Antibody variants against a putative Se/S carrier protein-like domain

The target is the putative Se/S carrier protein-like domain-containing protein of Cryptobacterium curtum.

Target sequence: MSSAGSALHKEHLIVPFDSTTDALALQACAQRYGLVGRLIPIPRTLSAGCGMAWKEPVAHRSLLEATLAAENLEHSAIVQMRLR

Starting antibody Fv, with each chain numbered sequentially: VH: QVQLQQSDAELVKPGASVKISCKASGYTSIPYMMHWVKQKPEQGLEWIGYIITDDGDTKYNEKFKGKATLTADKSSSTAYMQLNSLTSEDSAVYFCKMIPLDYWGQGTTLTVSS VL: DIVMTQSQKFMSTSLGNRVSVTCKASQNIITSVAWFQQKPGQSPKTLIYSATKRHSGVPDRFTGSGSGTDFTLTINNVQSEDLAEYFCQQDYQPPETFGGGTKLEIK

Structure prediction before any mutation:
Amino acid sequence: MSSAGSALHKEHLIVPFDSTTDALALQACAQRYGLVGRLIPIPRTLSAGCGMAWKEPVAHRSLLEATLAAENLEHSAIVQMRLR
Amino acid sequence: QVQLQQSDAELVKPGASVKISCKASGYTSIPYMMHWVKQKPEQGLEWIGYIITDDGDTKYNEKFKGKATLTADKSSSTAYMQLNSLTSEDSAVYFCKMIPLDYWGQGTTLTVSS
Amino acid sequence: DIVMTQSQKFMSTSLGNRVSVTCKASQNIITSVAWFQQKPGQSPKTLIYSATKRHSGVPDRFTGSGSGTDFTLTINNVQSEDLAEYFCQQDYQPPETFGGGTKLEIK
């Protein structure tokens, strides 16, 4: 992606959730673990249906994985995507 | 088992600076955060902020911006908190706490006395 | 800032009893509550995180409950070593804040 394109889209980690309960649990503990992302509707490129995902900067991969394990949250495979 | 060892108690004069250390030992195979907490007998517990030891990112309680500076040295598994322009209001016990493992250091007593 | 209120500053009980320490948040914090035990002259020890999850090595007679704004730490079968001060903390949003503490005395 060009320098101009990079300014509009940045690499993020996307954690899809099947369960609203697990998605909200991640939101509730994000501050505790130093996560800076937020819940978003699941990107249409990953699913045609409804659902929630967590969006986190790619630099936080290890922190995000540690959080999901420590809180024992169920989720679908983490996907790296360029998002605004 | 993870153990957090903090530096010894400090007796200092007003206006000085101090740097408190918190060394992690044991298995720390995952990234972690070091939180710092101030405890005064009459005022309870106050959250100062945290540092993410992997990349050095910090977040501060606004009350402590300019007072506290958090740093970390990955190679020695040691986090530091520097307190500047000390006054008697800074006299307290300061704790480090590691997340996600949720272990506390033993505390470092700071006494600021003229 | 989110205010965490522990309305009881002191509680007294007898060995073997059940006691509940309460904590109220000034806004909905979902389950972002931790509970700590602090004995005189010692550092805090984490008992409960995420409102209900027991920290490693904590006896199962300590339980956490609640969500939203009202949270409870329950100690079943109180033992002599439970003489301590108990604090709640929210870690939902910065600045993280603590309750004022509840001192448990055992007769």

All structures and effects on binding here are computed predictions, not measurements.

Is light T31V predicted to strengthen, weaken or preserve binding to the target?

Result: It weakens binding, by this estimate. Light T31, in CDR-L1, only grazes target A28, yet with valine there is no reliable bound structure. Valine keeps threonine's shape but lacks its hydroxyl, so polarity may matter, though so faint a contact does not explain the loss.

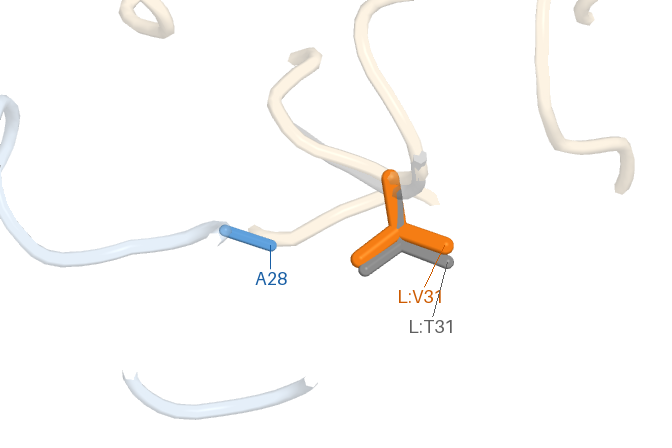
Light T31V beside target A28, with the old side chain in gray, the new one in orange and the target in blue. The close-ups each come from a single predicted structure, whose polar contacts are dashed; the text counts only contacts that most of the models share.

Evaluate light D91N: is the predicted binder better, worse or equivalent?

Result: About equivalent. Light D91, in CDR-L3, packs against target R32 and forms a salt bridge with it. Neutral asparagine only brushes target A28, Q31 and R32, while light S32 gains packing on target A28. The salt bridge appears dispensable here, but the starting design remains the best so far.

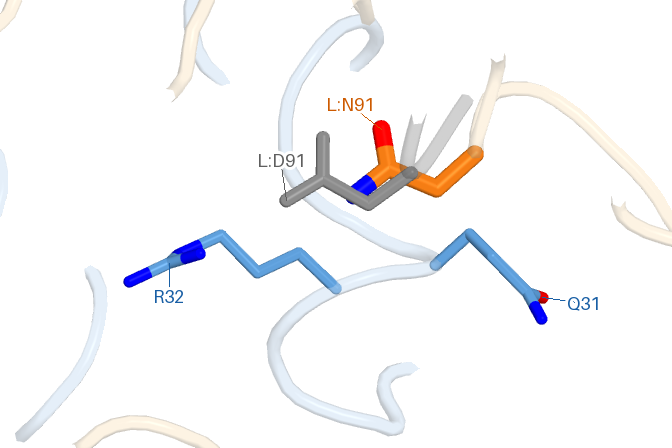
Light D91N with target Q31 and R32.

Is predicted binding diminished in the light Y49P variant?

Result: Yes, diminished. Light Y49 is a framework residue that rests against target R32, and the proline variant cannot be placed on the target with confidence. Proline removes the aromatic surface that suits a long arginine side chain and constrains the backbone, and either change could be responsible. Tyrosine stays.

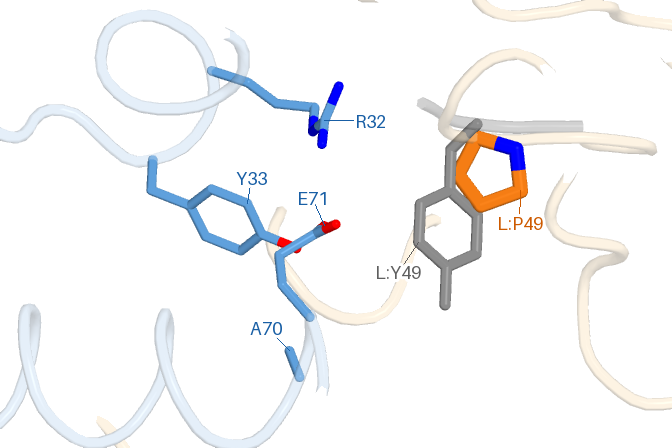
Light Y49P with target R32, Y33, A70 and E71.

What is the best estimate for light Y92F: stronger, weaker or preserved binding?

Result: Stronger, by this estimate. Light Y92, in CDR-L3, skims target Q27, A28 and Q31, whereas phenylalanine packs against Q27. Removing the hydroxyl may let the ring settle closer to this target helix. The variant becomes the best design so far.

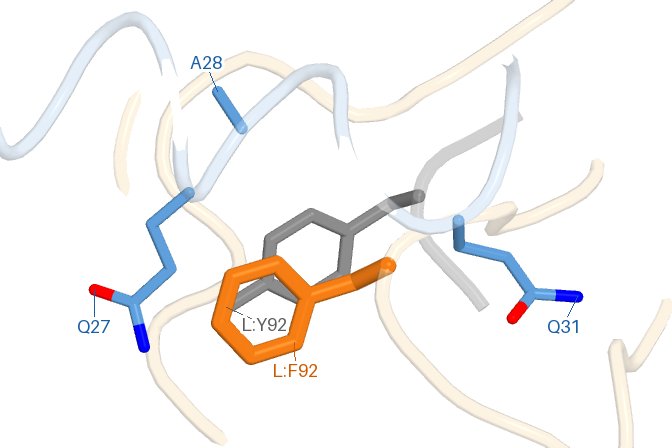
Light Y92F with target Q27, A28 and Q31.

Evaluate heavy M33I/light S32D: a better, worse or equivalent binder in the prediction?

Result: A far worse predicted binder. Beforehand, heavy M33 in CDR-H1 lies against target Y33 and G34, and light S32 in CDR-L1 hydrogen bonds to the backbone of target A28. The variant has no dependable bound structure. Isoleucine may fit less readily than flexible methionine, or aspartate's charge may be unwelcome near a backbone carbonyl. The effects cannot be separated, and neither mutation is kept.

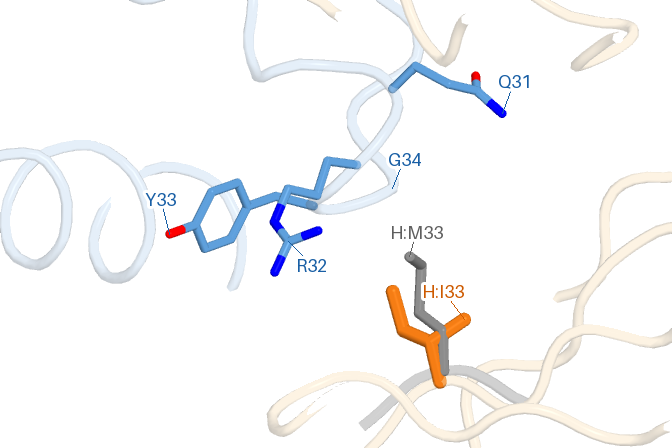
Heavy M33I, overlaid on the earlier design's pose, with target Q31, R32, Y33 and G34.

Does the heavy P100S/light P94Q variant show diminished predicted binding?

Result: Yes, greatly diminished. In the best design so far, heavy P100 in CDR-H3 makes a backbone hydrogen bond to target R32, and light P94 in CDR-L3 lightly touches target Q31. With both replaced, no convincing complex emerges. Prolines restrict loop shape, so the loops may become too loose, although either mutation alone could be the cause. Both prolines stay.

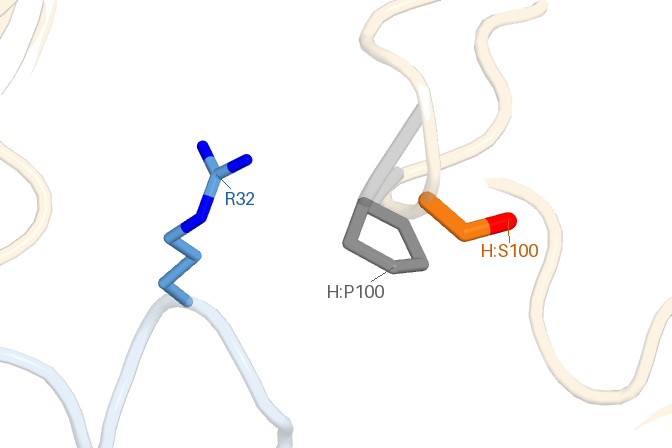
Heavy P100S, overlaid on the earlier design's pose, with target R32.

By the computed estimate, does light S32Y strengthen, weaken or preserve binding?

Result: It weakens binding sharply, by this estimate. Light S32 is close enough to the target helix to hydrogen bond with the backbone of A28, and the tyrosine variant finds no trustworthy placement. A large ring probably has no room there. Serine stays.

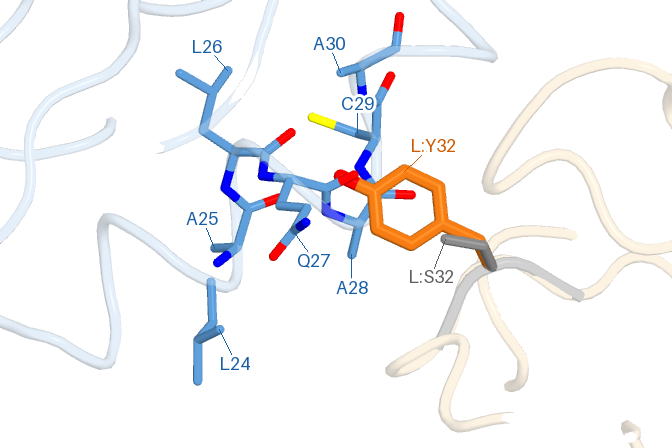
Light S32Y, overlaid on the earlier design's pose, with target residues L24 through A30.

How does heavy D57E/light S32G rate as a predicted binder: better, worse or equivalent?

Result: A far better predicted binder. Heavy D57, in CDR-H2, hardly reaches target H60 in its loop, while the longer glutamate hydrogen bonds to it. Light G32 gives up serine's hydrogen bond and only grazes target A28, perhaps easing a tight fit.

Elsewhere, heavy P31 gains packing on target S62, heavy I99 gains packing on target Y33, and heavy K59 forms a hydrogen bond to target Q31. The backbone bond from heavy P100 to target R32 is lost, as is the salt bridge from light K53 to target E71. Neither mutation can be credited alone, and both carry forward in the new best design so far.

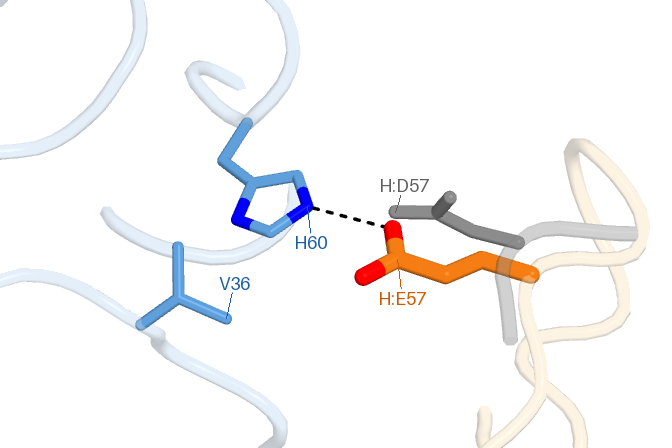
Heavy D57E with target V36 and H60.

Is computed binding to the target diminished in the light F92L variant?

Result: Yes, greatly diminished. Leucine packs against target A28, as light F92 does in the best design so far, so the local contact does not explain the drop. However, heavy K59 loses its hydrogen bond to target Q31, and light D91 loses a backbone-to-backbone bond with target R32. The branched side chain may shift how the antibody sits. Phenylalanine stays.

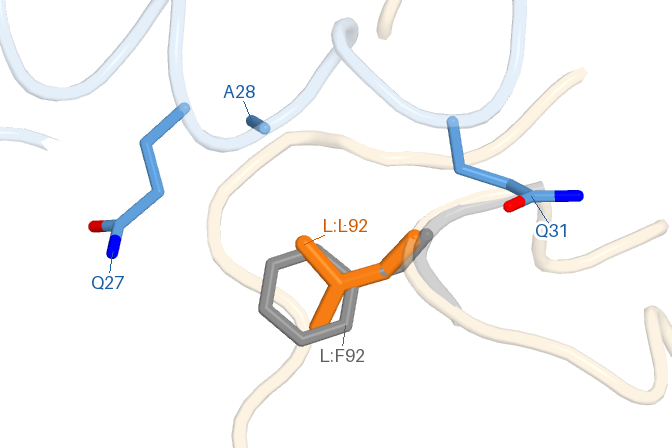
Light F92L with target Q27, A28 and Q31.

Would you estimate that heavy M33T strengthens, weakens or preserves binding?

Result: It strengthens binding, by this estimate. Heavy M33 lies across target R32, Y33 and G34. Threonine still packs on Y33 and adds a hydrogen bond to its backbone. Heavy H35 now packs on target R32 and hydrogen bonds to its backbone, and heavy I52 meets target G34. A short polar residue seems to suit the exposed backbone at this helix end and to let its neighbors approach.

The gain comes despite losing heavy D102's salt bridge to target R32, light K53's packing on target E71 and light D91's backbone bond with target R32. This is now the best design so far.

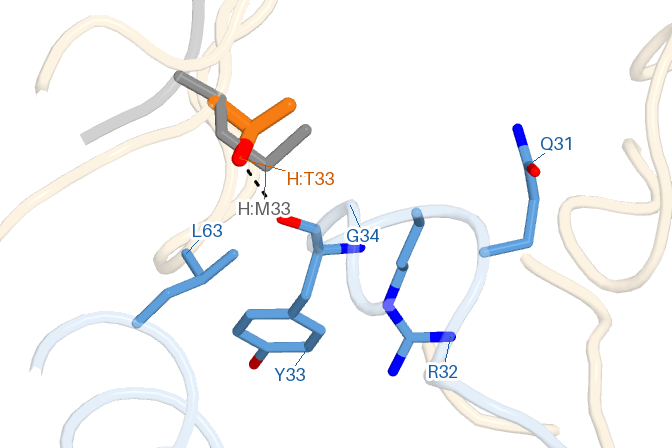
Heavy M33T with target Q31, R32, Y33, G34 and L63.

Evaluate heavy D55N: is the modelled binder better, worse or equivalent?

Result: About equivalent. At this CDR-H2 position, aspartate and asparagine both make only glancing contact with target H60. The charge seems to contribute little from the edge of the interface, and the mutation is not kept.

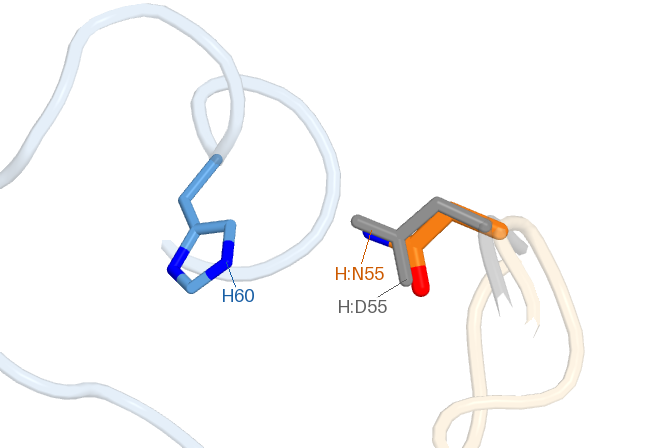
Heavy D55N with target H60.

Is binding expected to be diminished in the light Q93A variant?

Result: No, it is essentially undiminished in the prediction. Light Q93, in CDR-L3, just brushes target Q31, and so does alanine. The glutamine amide apparently adds little, but removing it brings no clear gain, so it stays.

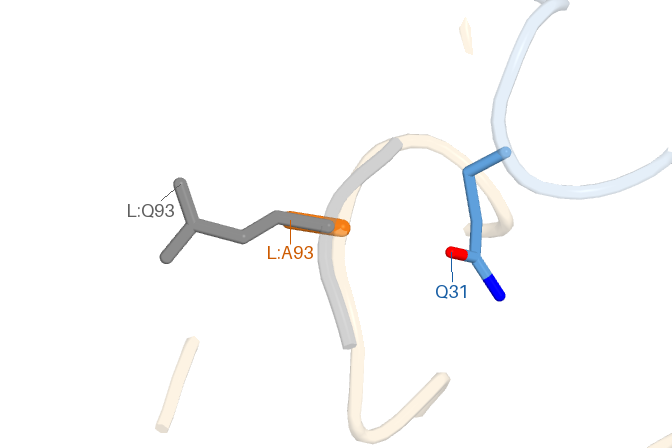
Light Q93A with target Q31.

Is heavy D54E estimated to strengthen, weaken or preserve binding?

Result: It roughly preserves binding, by this estimate. Heavy D54, in CDR-H2, has no consistent contact with the target, and glutamate reaches only far enough to graze target S62. The extra length finds no firm partner, and aspartate is retained.

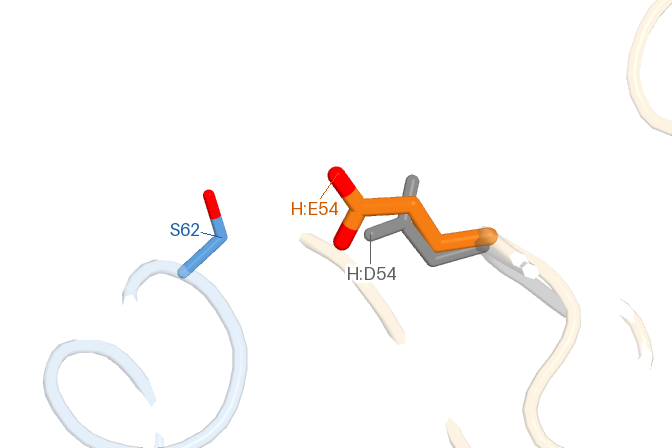
Heavy D54E with target S62.

Evaluate light F92A: a better, worse or equivalent predicted binder?

Result: About equivalent. Light F92 now packs against target Q27 and A28, while alanine only skims target A28 and Q31. The ring is therefore not essential in this design. Leucine's poor showing may reflect an awkward shape more than lost aromatic packing, although that variant also lacks heavy M33T. Phenylalanine stays.

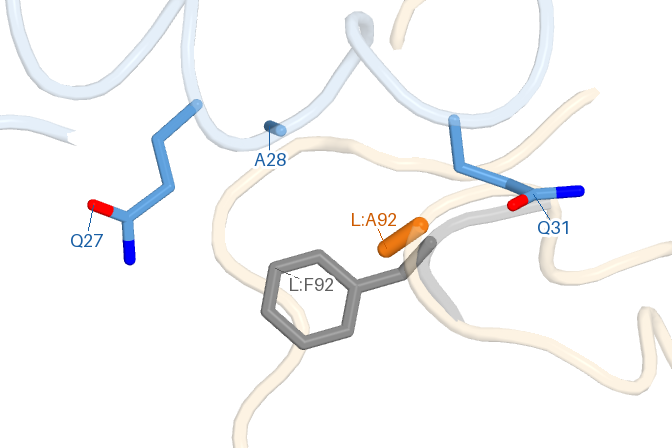
Light F92A with target Q27, A28 and Q31.

Is modelled binding diminished in the light I30M variant?

Result: Yes, diminished. At this CDR-L1 position, isoleucine and methionine both pack against target L24, Q27 and A28. Light S50 loses a hydrogen bond to target R32, while heavy D102 regains its salt bridge to that arginine. These contacts do not clearly account for the decline, though the stiffer isoleucine may fit the helix face more snugly. The mutation is not kept.

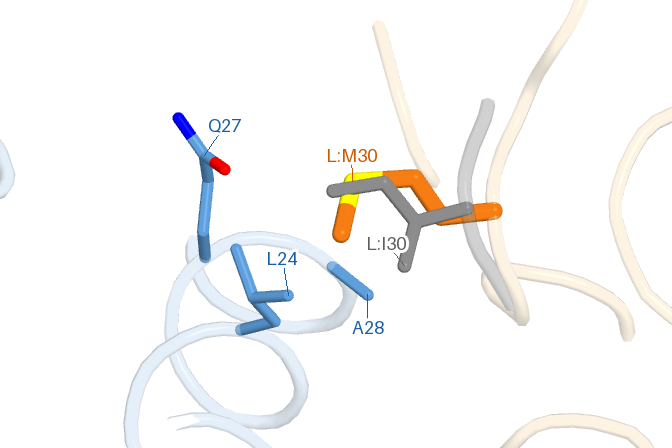
Light I30M with target L24, Q27 and A28.

The best design overall carries heavy M33T/D57E and light S32G/Y92F. It is predicted to bind far better than the starting design, with a confidently modelled interface.

Final sequence: VH: QVQLQQSDAELVKPGASVKISCKASGYTSIPYTMHWVKQKPEQGLEWIGYIITDDGETKYNEKFKGKATLTADKSSSTAYMQLNSLTSEDSAVYFCKMIPLDYWGQGTTLTVSS VL: DIVMTQSQKFMSTSLGNRVSVTCKASQNIITGVAWFQQKPGQSPKTLIYSATKRHSGVPDRFTGSGSGTDFTLTINNVQSEDLAEYFCQQDFQPPETFGGGTKLEIK

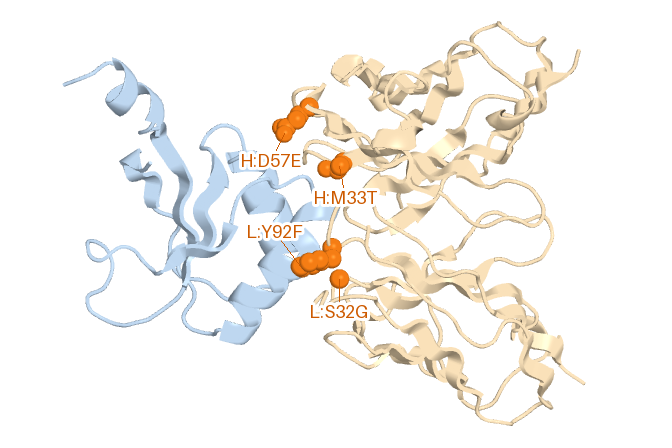
The whole final complex, with the target in pale blue, the binder in pale orange and side chains that differ from the start as orange spheres.

The predictions favor a binder that wraps the target from L24 to G34. Light I30 and F92 supply nonpolar packing along target L24, Q27 and A28, while light P94 and E96 meet target Q31 with packing and a hydrogen bond. Target R32 is surrounded by heavy H35 and I99 and light S50 and D91, though the charge on light D91 appears optional. Heavy I99 and P100 pack on target Y33, and heavy Y50 and I52 cover target G34. At the edges, light S50 and K53 provide polar partners for target E71, and heavy P31 rests on target S62.

The predictions also favor a short hydrogen-bonding side chain at heavy 33, and glutamate at heavy 57, which reaches target H60, together with glycine at light 32. Heavy 54, heavy 55 and light 93 tolerate the changes tried. The mutations they disfavor are methionine at light 30, valine at light 31, bulky tyrosine at light 32, proline at light 49 and leucine at light 92, along with the pairs heavy M33I/light S32D and heavy P100S/light P94Q.